The site on this DUF4911 domain-containing protein from Bacteroidota posed a mixed chemical problem. Nonpolar side chains from a helix and neighboring strands lay among carboxylates, histidines and an arginine, so an antibody Fv had to cover greasy surface without stranding polar groups. Every complex described here was modeled, and every binding outcome was predicted from those models rather than measured.

Target sequence: MKDKPHFYWKAYCNKERHVAIHQIESIVNQYGFITDFHMFSDMELNLKIEIAENKITRLYEALNEYMETGKYTDNGTQSTTERLIMLNITFTGSTGNLKIEIPDVPG

Starting Fv: VH: EVQLVESGGGLVQPGGSLRLSCAASGYTLSLVNFHWVRQAPGKGLEWVGYNNQRTGNTNYNEKFKGRFTISSDKSKNTAYLQMNSLRAEDTAVYYCSRTTLSLPLAYWGQGTLVTVSS VL: DIQMTQSPSSLSASVGDRVTITCRASQAIDKDLAWYQQKPGKAPKLLIYSASSLQTGVPSRFSGSGSGTDFTLTISSLQPEDFATYYCQEYLTYPLTFGQGTKVEIK

A model of the two together, with the target as the first chain:
Amino acid sequence: MKDKPHFYWKAYCNKERHVAIHQIESIVNQYGFITDFHMFSDMELNLKIEIAENKITRLYEALNEYMETGKYTDNGTQSTTERLIMLNITFTGSTGNLKIEIPDVPG
Amino acid sequence: EVQLVESGGGLVQPGGSLRLSCAASGYTLSLVNFHWVRQAPGKGLEWVGYNNQRTGNTNYNEKFKGRFTISSDKSKNTAYLQMNSLRAEDTAVYYCSRTTLSLPLAYWGQGTLVTVSS
Amino acid sequence: DIQMTQSPSSLSASVGDRVTITCRASQAIDKDLAWYQQKPGKAPKLLIYSASSLQTGVPSRFSGSGSGTDFTLTISSLQPEDFATYYCQEYLTYPLTFGQGTKVEIK
């Protein structure tokens, strides 16, 4: 793990996991890019997102339009400094009947 | 258009070493990991491991751990497979491939042949 | 590790035939299953991801189904260019594992 996230966001998605992941990827790629991801079960996904600071509010708005995304306070900056977001997503539309063995730590 | 080009294959004696390269071009923001997959002549596909070029994270098929090392150079958009202590059974075509969050191994190079023979 | 078992190992078929290939995972993998086509001397080509989603540019005669442990690739009307070897592959956990392949040959 190279850098600690500057933001931690929590989201809940009521859509089928495989469809939702495709759409979330599309949304994120409009504003930033995914540098890492981990699926802990059929109900929980973490994404690491690199994004210019001045695009974070737009990303938040687009994600929140698609799925309930926790509160975010716009700091009003015009900075292009790269920021790291950890996005945790719970899929409420999943069956919950799959146990995924936790993968080895990447590295 | 995403393109992957492997290089560095060839004939090597048992116990030898070889370094394969996978140069990527036509980049998209969704491409997260470089994977290496090999295929022995007349056999099926076997996953070797991956490297995340942004984080440096790796994961290996345990069969190869200790002998093979996967790395990348972010500035060159290139992944590497260092193979040491090669054996005849390592003879195979080695492919690099890339995934996105939503797609498994969607992008493949042409492969590079490694022949381990005395 | 997850073991992927394909059936049959090979089959002979004529142009126009309906072809069915099955794949069984040794433990549940939800819909995290892909199908690949490989022709001699070529790299594998992704056909199906998420068990049933068609990759861009893949003809609609290809379809996939299944969830959990049992999966099927179907070619509804075999064409001359479909004579190839087909692989299933799970991508739920590491190590990623492939089925042993199914060779589809001209009858």
């Amino acid at each position: 793990m190279k850098d600690k996230p500057h933001f931690y966001w929590k989201a809940y998605c009521n859509k089928e996991r495989h469809v939702a992941i495709h759409q979330i990827e599309s949304i994120v790629n409009q504003y930033g890019f995914i540098t890492d991801f981990h699926m802990f079960s059929d109900m929980e996904l973490n994404l690491k997102i690199e994004i210019a600071e001045n695009k974070i509010t737009r990303l938040y708005e687009a994600l929140n339009e698609y799925m309930e995304t926790g509160k975010y306070t716009d700091n009003g900056t015009q900075s292009t400094t790269e920021r790291l977001i950890m996005l945790n997503i719970t899929f409420t539309g999943s069956t919950g009947n799959l146990k995924i063995e936790i993968p080895d730590v990447p590295g | 258009e995403v393109q992957l080009v492997e290089s560095g294959g060839g004939l090597v004696q048992p116990g030898g070493s070889l370094r394969l390269s996978c140069a990527a071009s036509g980049y998209t923001l969704s491409l997260v990991n470089f994977h290496w997959v090999r295929q022995a002549p007349g056999k099926g596909l076997e996953w070797v491991g991956y490297n995340n070029q942004r984080t440096g994270n790796t994961n290996y098929n345990e069969k190869f751990k200790g002998r093979f090392t996967i790395s990348s150079d972010k500035s060159k958009n290139t992944a590497y497979l260092q193979m040491n202590s090669l054996r005849a059974e390592d003879t195979a075509v080695y492919y690099c491939s890339r995934t996105t969050l939503s797609l498994p191994l969607a992008y493949w190079g042409q492969g590079t042949l490694v022949t381990v023979s005395s | 590790d997850i073991q992927m078992t394909q059936s049959p190992s090979s089959l002979s078929a004529s142009v126009g035939d309906r072809v069915t290939i099955t794949c069984r995972a040794s433990q549940a993998i939800d819909k995290d299953l892909a199908w690949y086509q490989q022709k001699p001397g070529k790299a594998p080509k992704l056909l199906i991801y998420s068990a049933s989603s068609l990759q861009t540019g893949v003809p609609s005669r290809f379809s996939g189904s299944g969830s959990g442990t049992d999966f099927t690739l179907t070619i509804s009307s075999l064409q001359p260019e479909d004579f190839a070897t087909y692989y299933c592959q799970e991508y739920l956990t590491y190590p990623l594992t492939f089925g042993q392949g199914t060779k589809v040959e001209i009858k």

Binder residues carry HC or LC for the heavy or light chain, each numbered sequentially. Each variant was built on the best design so far, called the reference, which was initially the starting Fv.

Predicted affinity following HC Ser102→His and LC Asp32→His fell far below that of the reference. The serine, in CDR-H3, had hydrogen-bonded to target Glu25, while the aspartate, in CDR-L1, had formed a salt bridge with target Arg17 and a hydrogen bond with target His18. Added bulk at one position or lost charge at the other could have been responsible, but the variant gave no reliable pose to inspect.

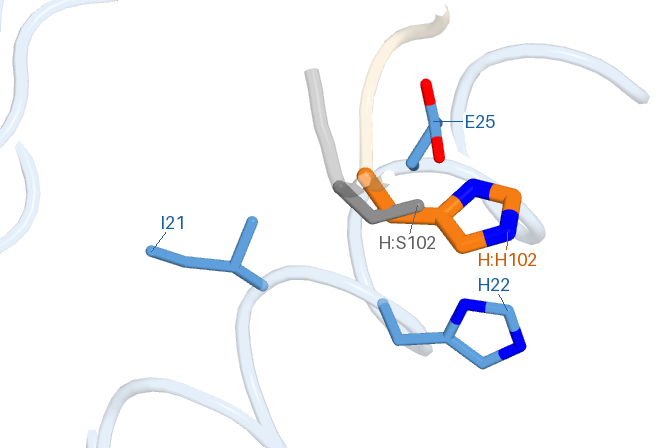
HC Ser102→His overlaid on the reference pose, with the old side chain gray, the new one orange, and target Ile21, His22 and Glu25 blue. Dashes in these pictures mark polar contacts in a single prediction; a bond that most other predictions lack is treated as absent in the text.

Judged against the reference, HC Asn52→Arg, HC Leu101→Ile, HC Ser102→Pro and LC Thr93→Leu conferred much weaker predicted binding, with no dependable placement. HC Leu101 had nestled against target Ile21, Ile34, Phe37, Leu45 and Leu47, and the backbones of HC 101 and 102 had both bonded to target Glu25. Proline has no amide hydrogen to donate, a plausible cost, although HC Asn52 also had a bond to lose, to the backbone of target Thr35.

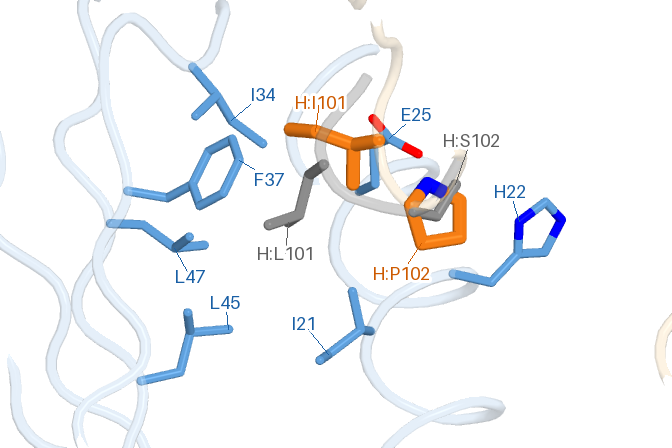
HC Leu101→Ile and Ser102→Pro overlaid on the reference pose, near target Ile21, Glu25, Phe37 and Leu45.

Introducing HC Leu101→Ile with LC Ala28→Leu, Ile29→Val and Tyr94→Trp sharply decreased predicted affinity and left the pose uncertain. The three LC positions had made little or no target contact. Suspicion therefore fell on isoleucine, whose branch near the backbone might fit the nonpolar patch poorly, though that edit was not isolated.

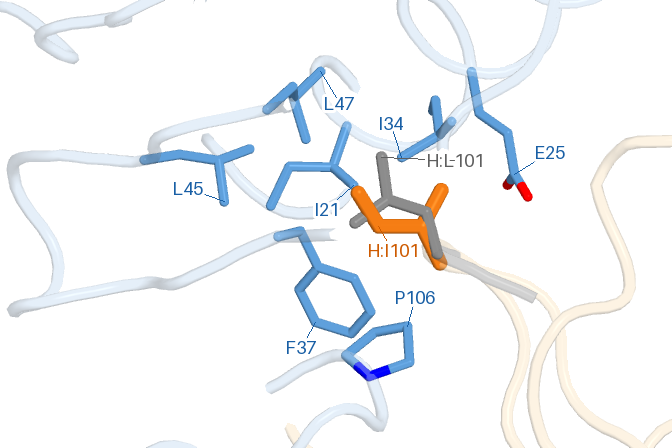
HC Leu101→Ile among target Ile21, Ile34, Phe37, Leu45 and Leu47.

Computed affinity after HC Thr55→Phe and Thr100→Asn dropped steeply. HC Thr55 had rested against target Asp36, and HC Thr100 had hydrogen-bonded to target Glu25. A phenyl ring may have crowded the first carboxylate, or an amide missed the second; the model was too uncertain to say.

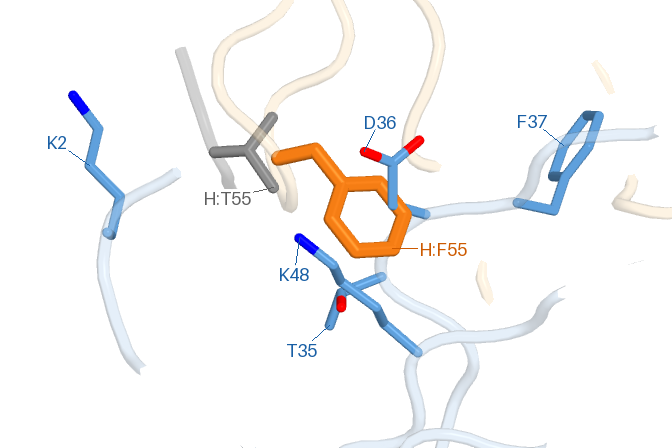
HC Thr55→Phe overlaid on the reference pose, beside target Thr35, Asp36 and Phe37.

Against the reference, HC Leu29→Asn conferred greatly improved predicted binding, and the edit was carried forward. This CDR-H1 position lay against target Phe33 both before and after. Elsewhere, HC Thr55 gained a hydrogen bond to target Asp36, while HC Ser30 lost one to target Asn29. The gain belonged to this single edit, but that exchange of contacts did not explain its size.

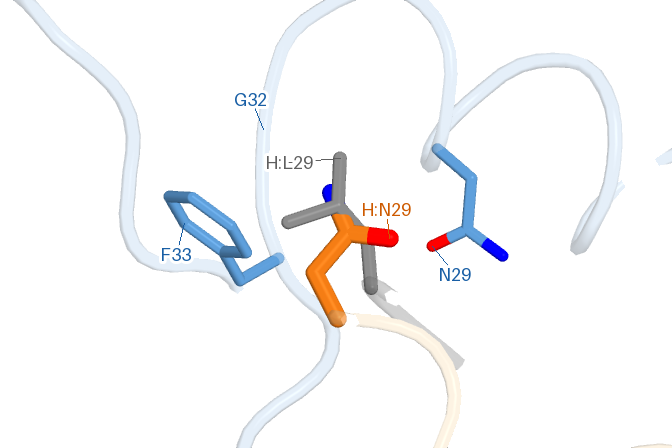
HC Leu29→Asn with target Asn29, Gly32 and Phe33.

Introducing HC Asn29→Arg and Ser102→Thr increased predicted affinity, and this variant became the reference. Arginine kept the contact with target Phe33 and added salt bridges to target Glu50 and Glu82, as suits a long chain with a cationic tip. Threonine preserved the hydrogen bond to target Glu25, though the packing against target His22 lapsed. The new charge pairs seemed the likelier benefit, but the edits were not separated.

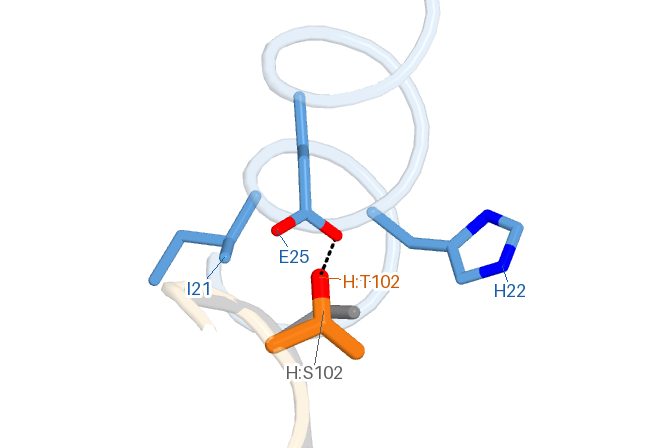
HC Ser102→Thr beside target Ile21, His22 and Glu25.

Following HC Asn57→His and LC Asp30→Thr, expected affinity decreased greatly, and no trustworthy pose emerged. The asparagine had hydrogen-bonded to target Asp36 and His38. The aspartate had sat near the like charges of target Glu16 and Asp42, but had also paired with target Arg17. Losing that pair may have outweighed any relief from repulsion.

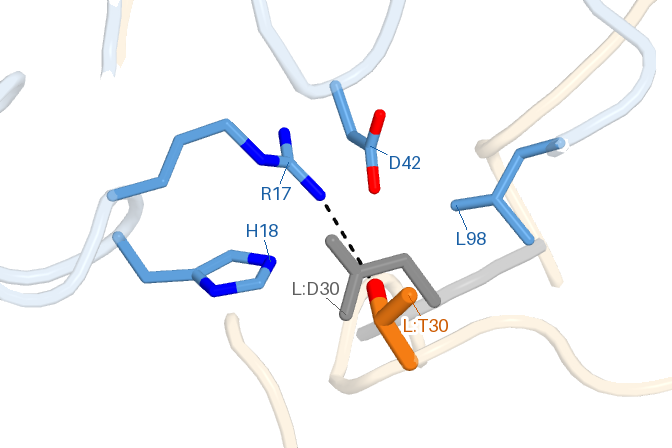
LC Asp30→Thr with target Arg17, His18, Asp42 and Leu98.

Relative to the reference, HC Ser30→Leu and Val32→Thr with LC Lys31→Pro and Leu92→Ile conferred far poorer modeled binding. HC Val32 had leaned on target Phe37, LC Lys31 on target His18, and LC Leu92 on target Ile100. The new contacts could not be assigned, but a hydroxyl beside the phenyl ring and a proline constraining CDR-L1 were both possible liabilities.

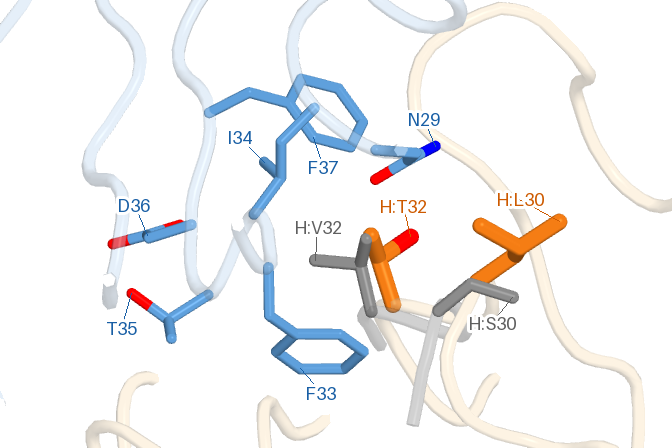
HC Val32→Thr and Ser30→Leu near target Asn29, Phe33, Thr35 and Phe37.

Introducing LC Tyr49→Phe left predicted affinity essentially unchanged, and the reference stood. This framework tyrosine had only grazed target His22, and phenylalanine made no persistent contact, suggesting that the hydroxyl contributed little. LC Asp30 also ceased to lie close to target Asp42, without evident benefit.

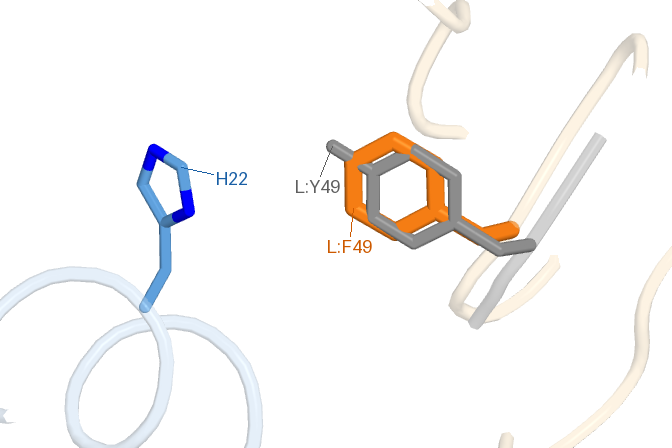
LC Tyr49→Phe and target His22.

Predicted affinity following HC Ser30→Ala and Asn52→Thr with LC Asp32→Pro and Thr93→Tyr was much lower, and the binding geometry was unresolved. HC Asn52 had bonded to target Asp36 and the Thr35 backbone, which the shorter threonine might not reach. Proline at LC 32 also removed a carboxylate that had served target Arg17 and His18.

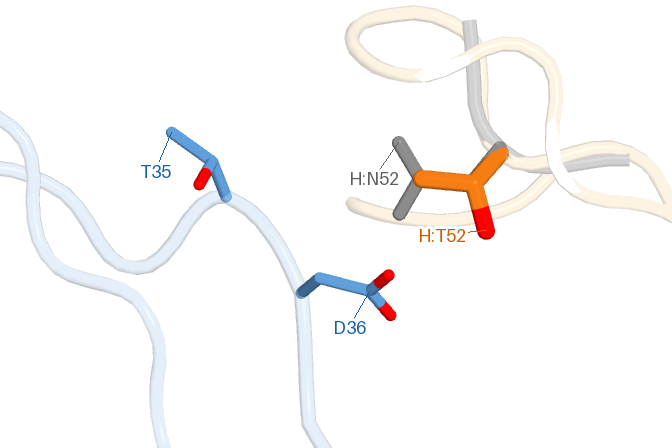
HC Asn52→Thr overlaid on the reference pose, next to target Thr35 and Asp36.

Judged against the reference, HC Thr55→Ser with LC Lys31→Arg, Asp32→Ile and Tyr94→Asp conferred severely diminished predicted binding, without a credible pose. Serine could in principle still bond to target Asp36, whereas isoleucine could not pair with target Arg17. Histidine, proline and isoleucine at LC 32 had now all accompanied large losses, always alongside other edits.

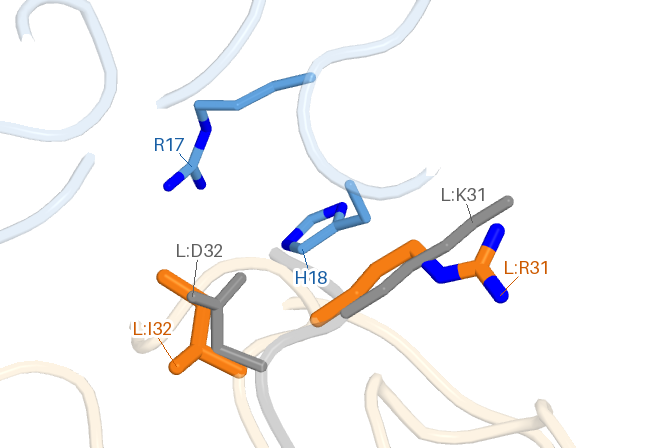
LC Asp32→Ile and Lys31→Arg with target Arg17 and His18.

Introducing HC Arg54→His left computed affinity about the same, and the edit was not kept. Histidine still lay against target Thr35 but gave up the salt bridge to target Glu50. That bridge appeared dispensable, perhaps because HC Arg29 already engaged the same glutamate.

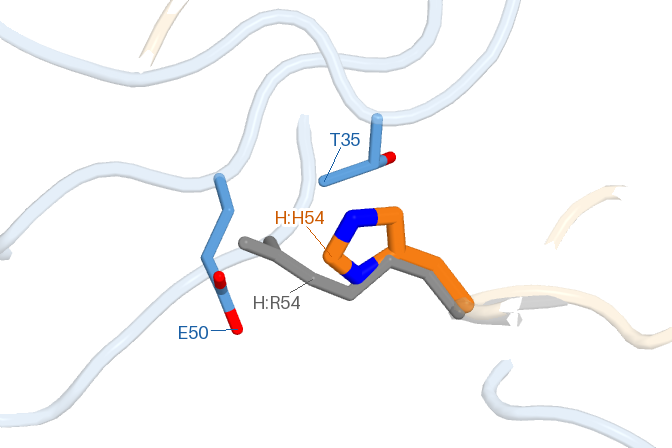
HC Arg54→His with target Thr35 and Glu50.

Expected affinity after HC Arg29→Pro and Asn59→Asp with LC Ala28→Ile and Lys31→Ser fell markedly, and the Fv could not be placed with confidence. Proline could not reproduce the arginine's bridges to target Glu50 and Glu82, and serine offered less surface to target His18. The edits also made the binder more negative, which may have been unwelcome at a site rich in carboxylates.

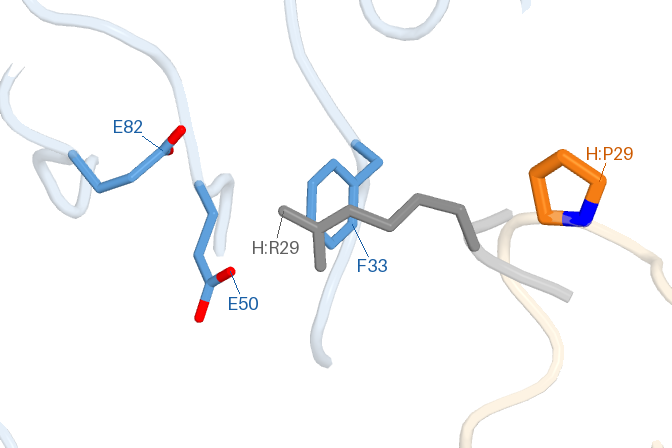
HC Arg29→Pro with target Phe33, Glu50 and Glu82.

Compared with the reference, HC Ser30→Ala and Thr102→Pro with LC Leu92→Ile and Tyr94→Asn conferred much weaker predicted binding. Proline at HC 102 again removed a donor for target Glu25, and isoleucine changed the shape presented to target Ile100. With no settled pose, the cost could not be apportioned.

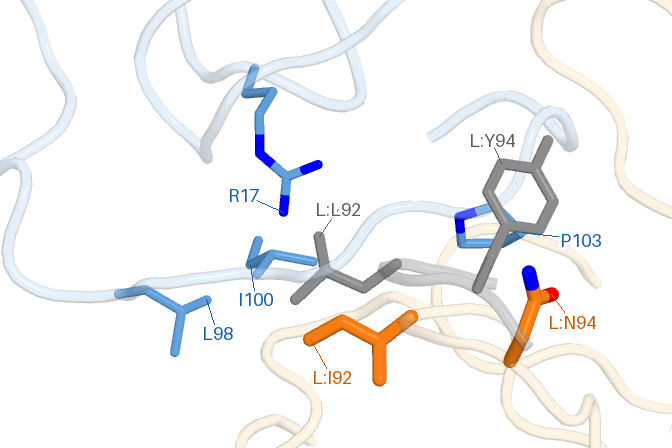
LC Leu92→Ile and Tyr94→Asn near target Arg17, Leu98, Ile100 and Pro103.

Introducing HC Ser30→Thr, Asn57→Ser and Thr99→Asn with LC Thr93→Ile increased predicted affinity, and all four edits were kept. HC Thr30 brushed target Asn29 and Phe33, and HC Asn99 just reached target Phe37. HC Ser57 gave up the hydrogen bonds to target Asp36 and His38, while LC Ile93 traded packing against target Ile100 for a glancing contact with target Lys99. These changes did not explain the gain. They did suggest that the HC Asn57 bonds were expendable, making LC Asp30→Thr the stronger suspect in the earlier pair, unless histidine itself fitted badly.

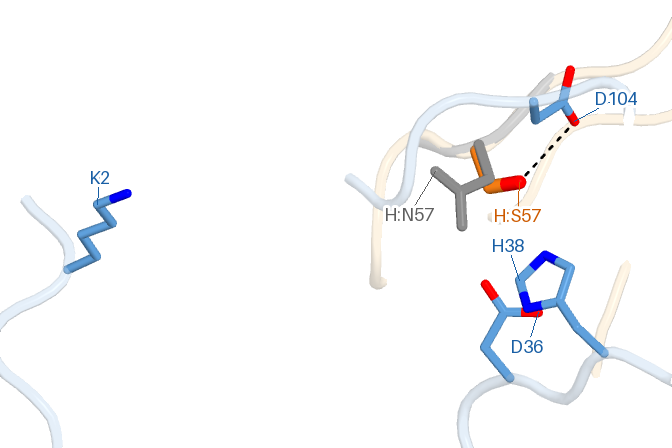
HC Asn57→Ser with target Lys2, Asp36, His38 and Asp104.

That variant was the best overall, with far stronger predicted binding than the start. It carried HC Arg29, Thr30, Ser57, Asn99 and Thr102, together with LC Ile93.

Final Fv: VH: EVQLVESGGGLVQPGGSLRLSCAASGYTRTLVNFHWVRQAPGKGLEWVGYNNQRTGSTNYNEKFKGRFTISSDKSKNTAYLQMNSLRAEDTAVYYCSRNTLTLPLAYWGQGTLVTVSS VL: DIQMTQSPSSLSASVGDRVTITCRASQAIDKDLAWYQQKPGKAPKLLIYSASSLQTGVPSRFSGSGSGTDFTLTISSLQPEDFATYYCQEYLIYPLTFGQGTKVEIK

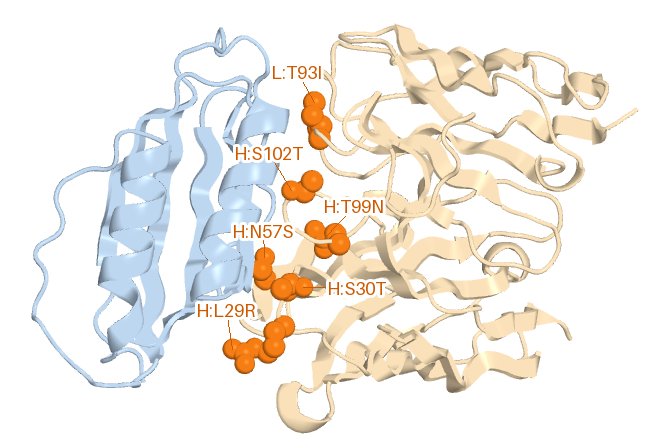
The final complex, with the target pale blue, the binder pale orange, and side chains that differ from the start as orange spheres.

Taken together, the predictions favored a nonpolar anchor flanked by hydrogen-bond donors: leucine at HC 101 on the patch between helix and strands, with small hydroxyl side chains at HC 100 and 102 addressing target Glu25. They favored aspartates at LC 30 and 32 for target Arg17 and His18, and HC Asn52 and Thr55 along target Thr35 and Asp36. Aliphatic HC Val32 covered target Phe37, and LC Leu92 covered target Leu98 and Ile100. At HC 29, asparagine outperformed leucine, and the best designs held an arginine that reached target Glu50.

HC 54 and LC 49 tolerated the edits tried. The predictions disfavored variants that put proline in the contacting loops, removed either LC aspartate, placed isoleucine at HC 101, or set rings beside target Glu25 or Asp36. Because those edits always came in combinations, each warning remained an inference.